# Swapping side chains on a nanobody against a glutaredoxin domain protein

The target is a glutaredoxin domain-containing protein from Microthrixaceae.

Target sequence: MSDHHPPHAEAQSQDPAEVDDTERFVEFYWRPGCPFCMSLKHGLARAGIEMLPFNIWDDQRAADTVRSAAGGNETVPTVGFGGDFLVNPRPAEVLNLIATHDPEWAAELLGAETSKRRWFKRG

Starting nanobody, numbered sequentially along its chain: QVQLVETGGGLVQAGGSLRLSCAASGSTFSNYTMGWFRQAPGKEREFVATIRPRRGKTYYADSVKGRFTISRDNGKNMVYLQMHSLKPEDTAIYYCAAGPPGPRFTVESVYYWGQGTQVTVSS

The predicted pose of the binder on its target:
């Protein structure tokens, strides 16, 4: 009784709401002429955090997303990951958000930072 | 702003094939997850297929897996749904959808919808 499930069914059944977390980038909401946006972009790049950019002046829905996250204002930079958003964050806060949704990716990013600090602290 | 226009719908006999196309306009379209949903008469709109922005990973509802193939051409701002082995149960209005690259792609998370194209599969 009950051996009704094919042994290889796991390869064919994917719930679209359960997206594969191999997509390791953050949503980066910005606008032209925004110094905080440029500063955060640089900080995230140094931390090895890949970004998918959304220019809120070119994309009304991206602006709406920021407005919802920022309590009604179009405050940038704003970073999204895992369905959550951070308004005007520091890179460390973005890493914590990553850790909430993809702990393995966060651990890889922290490992790289720890290696850099050991290099600089050799004295 | 982003607009989505579907074409390629029509009447086809069971077992037949049909290819739907979705032309997208807008400046940051390549950064969105794209997908297809469908709505049969008297039923709620349901997920069919999605394709992610960076690696182009695809996900399918169990009911269409192995029969439908989603693809995208970011150079032409096009998304396609190739449908094979069509069944009367596939009869629906098919909607192209664009949404955030986050972990969920549901009716509630979609940013932009097309107007829809009718697919009718006769027995």
């Amino acid at each position: 009784m009950s051996d009704h499930h094919p042994p290889h069914a796991e390869a064919q059944s994917q719930d679209p709401a359960e997206v594969d977390d191999t997509e390791r980038f953050v949503e980066f909401y910005w606008r032209p002429g925004c110094p905080f946006c440029m500063s955060l972009k640089h900080g995230l790049a140094r931390a090895g955090i890949e970004m998918l950019p959304f220019n809120i002046w070119d994309d009304q829905r991206a602006a709406d997303t920021v407005r919802s996250a920022a309590g009604g204002n179009e405050t940038v930079p704003t970073v999204g990951f895992g369905g959550d958003f951070l308004v005007n964050p520091r890179p460390a806060e973005v890493l914590n958000l990553i850790a909430t949704h993809d702990p393995e990716w966060a651990a890889e990013l922290l490992g790289a930072e720890t290696s850099k600090r050991r290099w600089f602290k050799r004295g | 702003q982003v607009q989505l226009v579907e074409t390629g719908g029509g009447l086809v006999q069971a077992g037949g094939s049909l290819r739907l196309s979705c032309a997208a306009s807008g400046s940051t379209f390549s950064n969105y997850t794209m997908g297809w949903f469908r709505q049969a008469p008297g039923k709620e709109r349901e997920f069919v297929a999605t394709i992610r922005p960076r690696r182009g990973k695809t996900y399918y509802a169990d009911s269409v897996k192995g029969r439908f193939t989603i693809s995208r051409d970011n150079g032409k701002n096009m998304v396609y749904l190739q449908m094979h082995s069509l069944k009367p149960e596939d009869t629906a209005i098919y909607y192209c959808a664009a949404g955030p690259p986050g972990p969920r792609f549901t009716v509630e998370s979609v940013y932009y919808w097309g107007q829809g194209t009718q697919v009718t599969v006769s027995s």

All structures and binding effects here are inferred by computation, and none has been measured.

## Y to E at positions 32 and 59

Q: What happens when tyrosines in CDR1 and CDR2 become glutamates?

A: The result is a predicted loss, so the starting design remains the baseline. Binder Y32 rests against target F54 and hydrogen-bonds to target D59, while binder Y59 meets target D20. The variant cannot be placed reliably, but putting negative charges beside aspartates could plausibly cause repulsion.

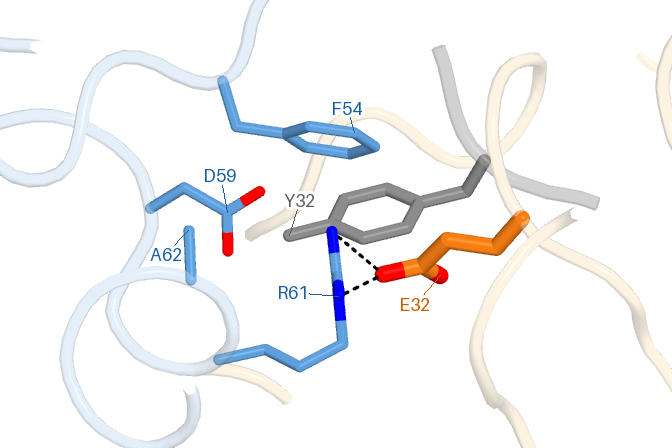
Y to E at position 32, with the old side chain gray, the new one orange, and target F54, D59, R61 and A62 blue. Only one of the repeated predictions is pictured each time, with dashes for its possible hydrogen bonds; only those that persist from model to model count as bonds in the text.

## P to G at position 101, Y to D at position 111

Q: How does CDR3 fare with these two rings removed?

A: It comes out behind in the prediction, and neither swap stays. Binder P101 nestles among target F25, E27, L52 and F54, and binder Y111 leans on target R61 while hydrogen-bonding to target T65. The variant's placement is uncertain. Lost packing at either site could be responsible.

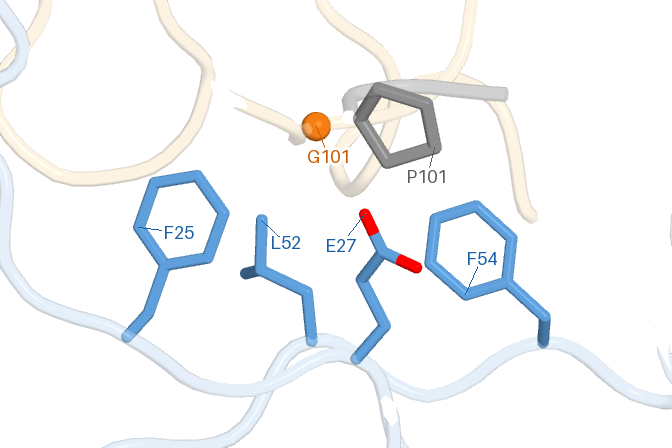
P to G at position 101, with target F25, E27, L52 and F54.

## K to I at position 57, Y to I at position 59

Q: What do two isoleucines do in CDR2?

A: Predicted binding is essentially unchanged, and the baseline stands. Position 57 grazes target E23 with either side chain, while position 59 trades target D20 for P16. Binder Y112 also loses its hydrogen bond to the backbone of target R61. Neither replaced side chain appears essential here.

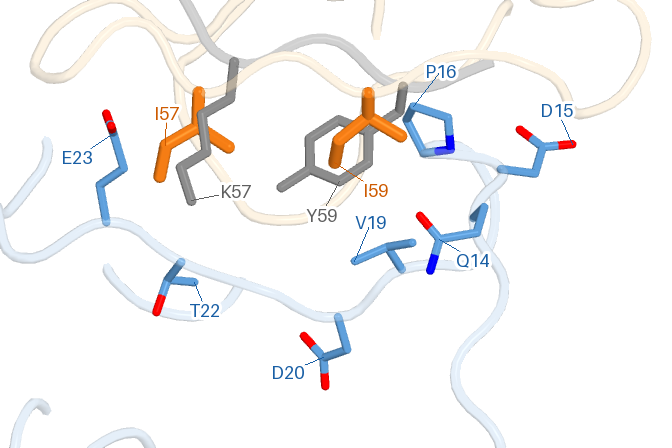
K to I at position 57 and Y to I at position 59, with target P16, D20 and E23.

## P to H at position 103, Y to N at position 111

Q: What follows when histidine and asparagine enter CDR3?

A: A large predicted gain makes this design the baseline. Where binder P103 touched target G82, the histidine hydrogen-bonds to target E27 and lies against G83 and F85. Binder N111 gives up the bond to target T65 but stays against target R61, bonding to it through its own backbone.

The nanobody shifts, and binder G102 gains a backbone-to-backbone hydrogen bond with target G82. Better-matched polar groups may explain the gain, though neither swap can claim it alone.

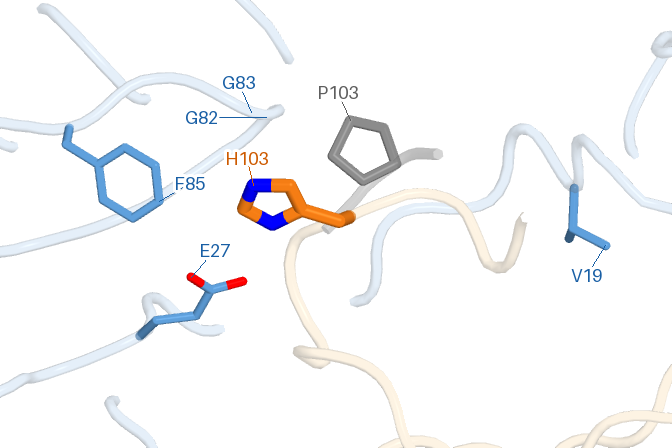
P to H at position 103, with target E27, G82, G83 and F85.

## N to Y at position 31, R to N at position 104

Q: What if CDR1 gains a ring and CDR3 sheds a charge?

A: The predicted effect is strongly negative, so the baseline holds. Binder N31 touches target L52 and F54 and hydrogen-bonds to the backbone of target P53. Binder R104 lies along target V19 and D20. No dependable complex emerges, but tyrosine may be too long to preserve that bond, and losing arginine may reduce attraction to an acidic loop.

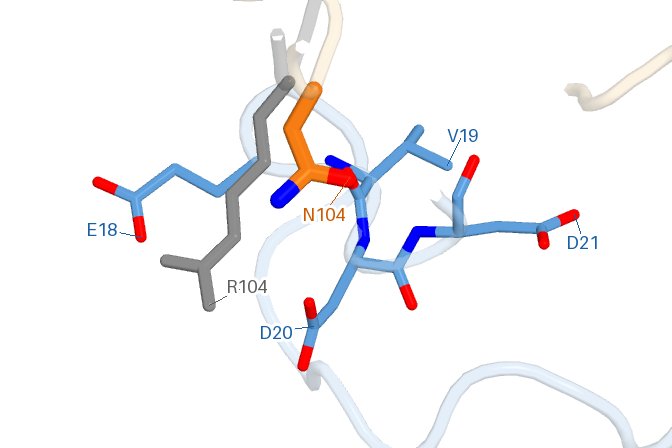
R to N at position 104, overlaid on the earlier pose, with target E18, V19, D20 and D21.

## G to I at position 102, Y to G at position 112

Q: How does CDR3 respond to adding bulk at one site and removing it at another?

A: The pair is predicted to diminish binding sharply and is dropped. The backbone of binder G102 hydrogen-bonds to target E27 and G82, while binder Y112 bonds to target D59 and the backbone of target R61. The new arrangement is unresolved. Isoleucine could hinder the close backbone approach, and glycine cannot replace tyrosine's ring or hydroxyl.

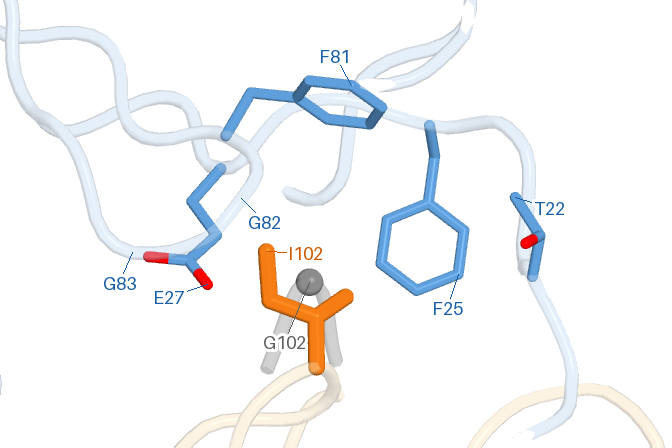
G to I at position 102, with target F25, E27, F81 and G82.

## P to W at position 100

Q: What does a lone tryptophan swap do in CDR3?

A: It brings a large predicted loss and is not kept. The proline only skims target E27 and Y29, whereas tryptophan presses against target F54, R61 and A62. Meanwhile, binder G102 loses its bond to target G82, and binder H103 loses its bond to target E27 and its contact with F85. The big ring seems to find new packing at its neighbours' expense.

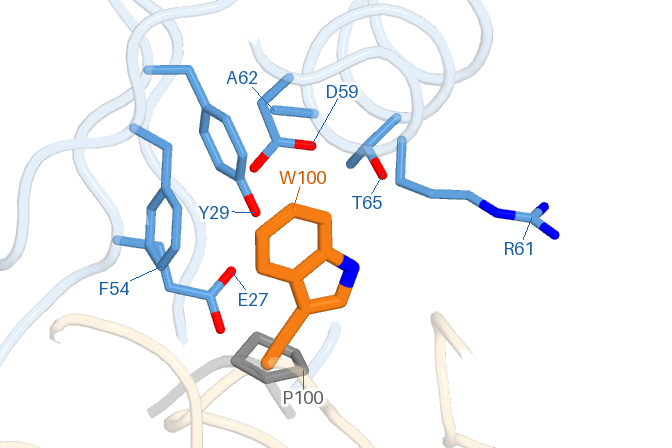
P to W at position 100, with target E27, Y29, F54, R61 and A62.

## Y to W at position 59, F to N at position 105

Q: What about a larger aromatic in CDR2 and a small polar residue in CDR3?

A: This design comes out far behind in the prediction, leaving the baseline intact. Binder Y59 sits against target V19, and binder F105 only brushes target E18 and V19. The variant has no trustworthy placement, and these modest contacts do not explain so large a loss.

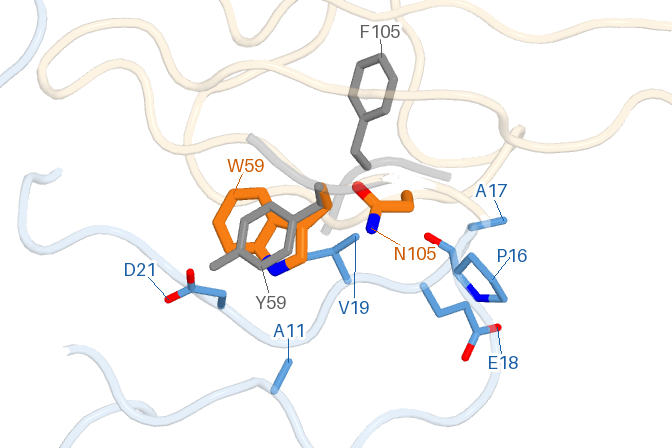
Y to W at position 59 and F to N at position 105, overlaid on the earlier pose, with target P16, E18 and V19.

## P to W at position 53, P to G at position 101

Q: What comes of replacing prolines in CDR2 and CDR3?

A: The predicted loss is large, and both prolines stay. Each touches target F25 and L52, with binder P101 also reaching target E27 and F54. The variant's position is unclear, but compact, rigid rings may suit this largely hydrophobic patch. Glycine at 101 has now featured in two losses, though never alone.

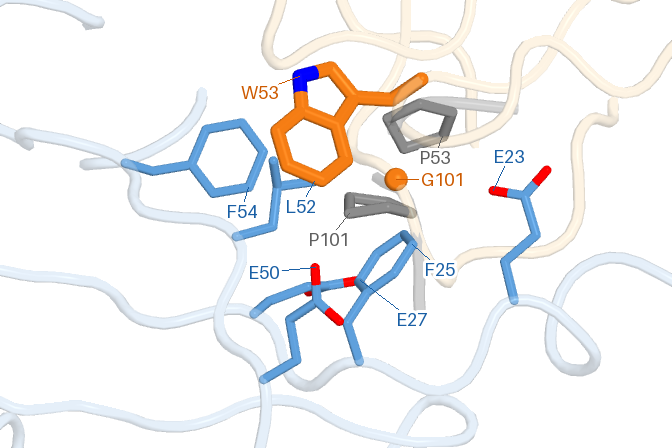
P to W at position 53 and P to G at position 101, with target F25, E27, L52 and F54.

## H to G at position 103

Q: What happens without this CDR3 side chain?

A: Removing it is predicted to diminish binding greatly, so histidine stays. Glycine has no ring to hydrogen-bond with target E27 or cover G83 and F85, and the nanobody no longer settles convincingly. This single swap supports a role for histidine, although glycine's flexibility may also hurt.

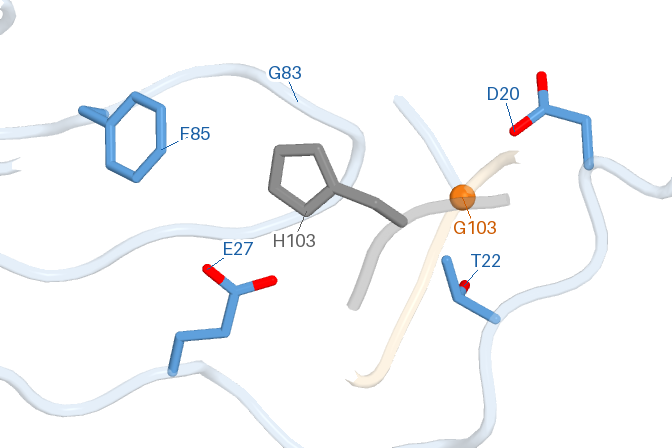
H to G at position 103, with target E27, G83 and F85.

## P to R at position 100

Q: How does arginine fare at this CDR3 position?

A: The predicted effect is positive, and the swap joins the baseline. Proline's faint contact with target E27 becomes firmer packing. The nanobody repositions, and binder R54 gains a hydrogen bond to the backbone of target M51. A flexible, positive side chain probably suits the glutamate's surroundings better than tryptophan, which settles elsewhere.

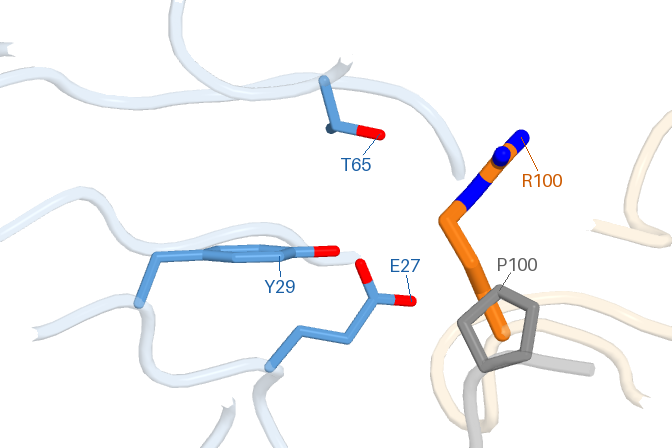
P to R at position 100, with target E27, Y29 and T65.

## S to E at position 27, N to M at position 111

Q: What do a CDR1 glutamate and a CDR3 methionine do together?

A: They produce a large predicted loss and are discarded. Binder S27 grazes target D58, while the glutamate finds no lasting partner, perhaps because like charges repel. Binder M111 keeps the contacts with target R61 and adds A62.

As the pose changes, binder Y59 and R100 gain contact with target V19 and F85, respectively. However, binder T28 and R54 lose their hydrogen bonds to target D59 and M51. The added packing apparently fails to compensate.

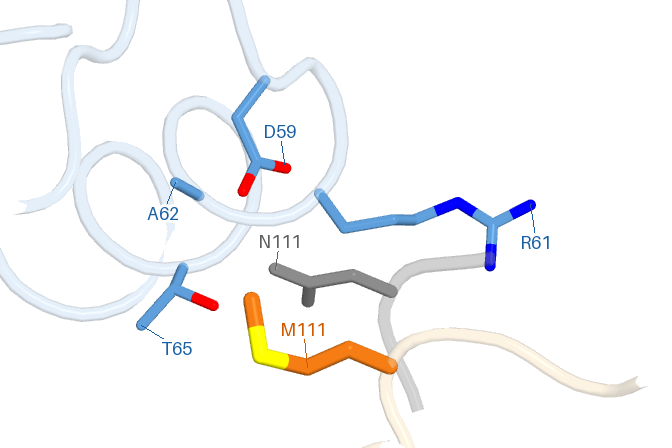
N to M at position 111, with target D59, R61, A62 and T65.

## R to K at position 55

Q: What changes when one positive residue replaces another in CDR2?

A: Lysine comes out behind in the prediction, so arginine remains. Binder R55 forms a salt bridge with target E50, whereas lysine makes no consistent contact in the shifted complex. Arginine's longer reach and broader charged tip may matter beyond charge alone.

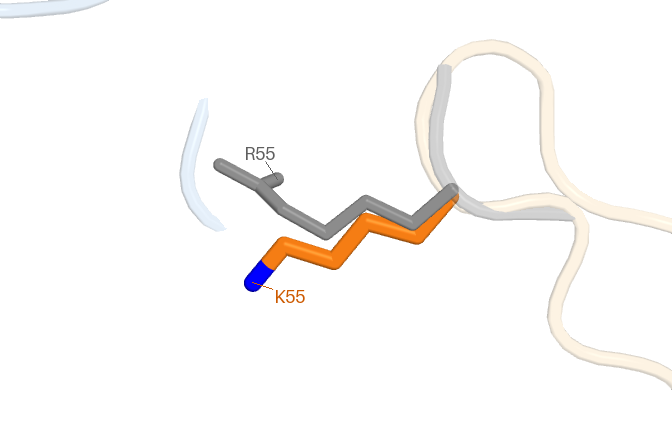
R to K at position 55, with the old binder overlaid on the new pose and no target residue near enough to draw.

## R to L at position 100, G to T at position 102

Q: How do two branched side chains affect CDR3?

A: Their predicted effect is strongly negative, and neither is retained. Position 100 leaves target E27 for F54, which tryptophan also touched. Binder T102 keeps the backbone bond to target E27 and nestles against E27, G83 and F85, but loses the bond to target G82.

The nanobody moves, breaking binder T28's bond to target D59 and separating binder P101 and H103 from target L52 and G83, respectively. Lost charge, crowding at 102, or both could be responsible.

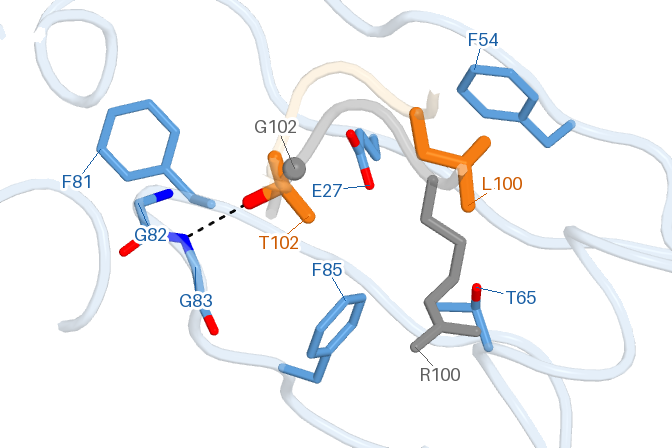
R to L at position 100 and G to T at position 102, with target E27, F54, G82, G83 and F85.

## T to M at position 28, F to Y at position 105

Q: What do a CDR1 methionine and a CDR3 tyrosine do together?

A: They are predicted to boost binding and enter the baseline. Position 28 exchanges its hydrogen bond with target D59 for packing against it. Binder Y105 lightly touches target P16, where the phenylalanine had no stable partner. The pose adjusts, bringing binder H103 against target G82. These small changes do not clearly explain the gain or single out either swap.

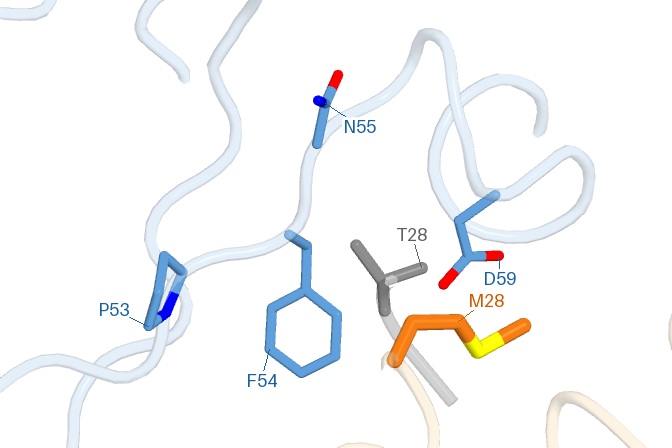
T to M at position 28, with target P53, F54, N55 and D59.

## The swaps carried forward

The best design combines T to M at position 28, P to R at position 100, P to H at position 103, F to Y at position 105 and Y to N at position 111. It comes out far ahead of the start in the prediction, with a confidently modelled interface.

Final nanobody: QVQLVETGGGLVQAGGSLRLSCAASGSMFSNYTMGWFRQAPGKEREFVATIRPRRGKTYYADSVKGRFTISRDNGKNMVYLQMHSLKPEDTAIYYCAAGRPGHRYTVESVNYWGQGTQVTVSS

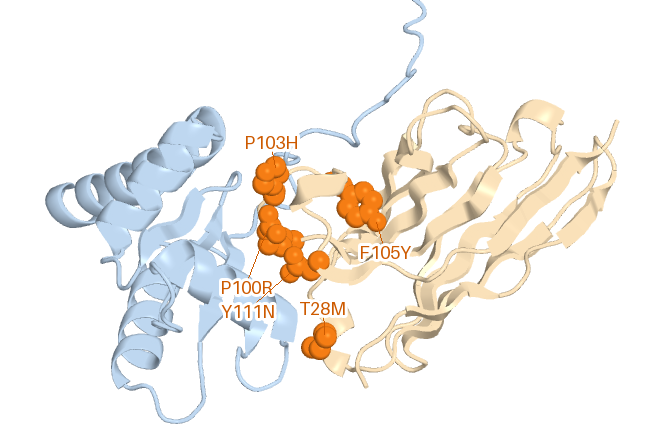
The whole final complex, with the target pale blue, the binder pale orange, and side chains that differ from the start as orange spheres.

## What this target wants from a binder

The predictions favor arginines facing the target's glutamates. In the final model, binder R54 and R55 form salt bridges with target E50, binder R100 with target E27, and binder R104 with target E18.

They also favor a close, compact fit. Binder P53 and P101 cover the hydrophobic patch of target F25, L52 and F54. Glycine at 102 offers backbone hydrogen bonds, and histidine at 103 lies over target G82 and G83, although its earlier bond to target E27 is absent. Binder N31, Y32, N111 and Y112 add hydrogen bonds at target P53, D59 and R61.

Single swaps argue against tryptophan at 100, glycine at 103 and lysine at 55. Paired swaps suggest, less firmly, avoiding acidic residues beside target aspartates, bulk at 102 and removal of the prolines at 53 and 101. Extra packing tends to be disfavored in the predictions when hydrogen bonds elsewhere in the interface are lost with it.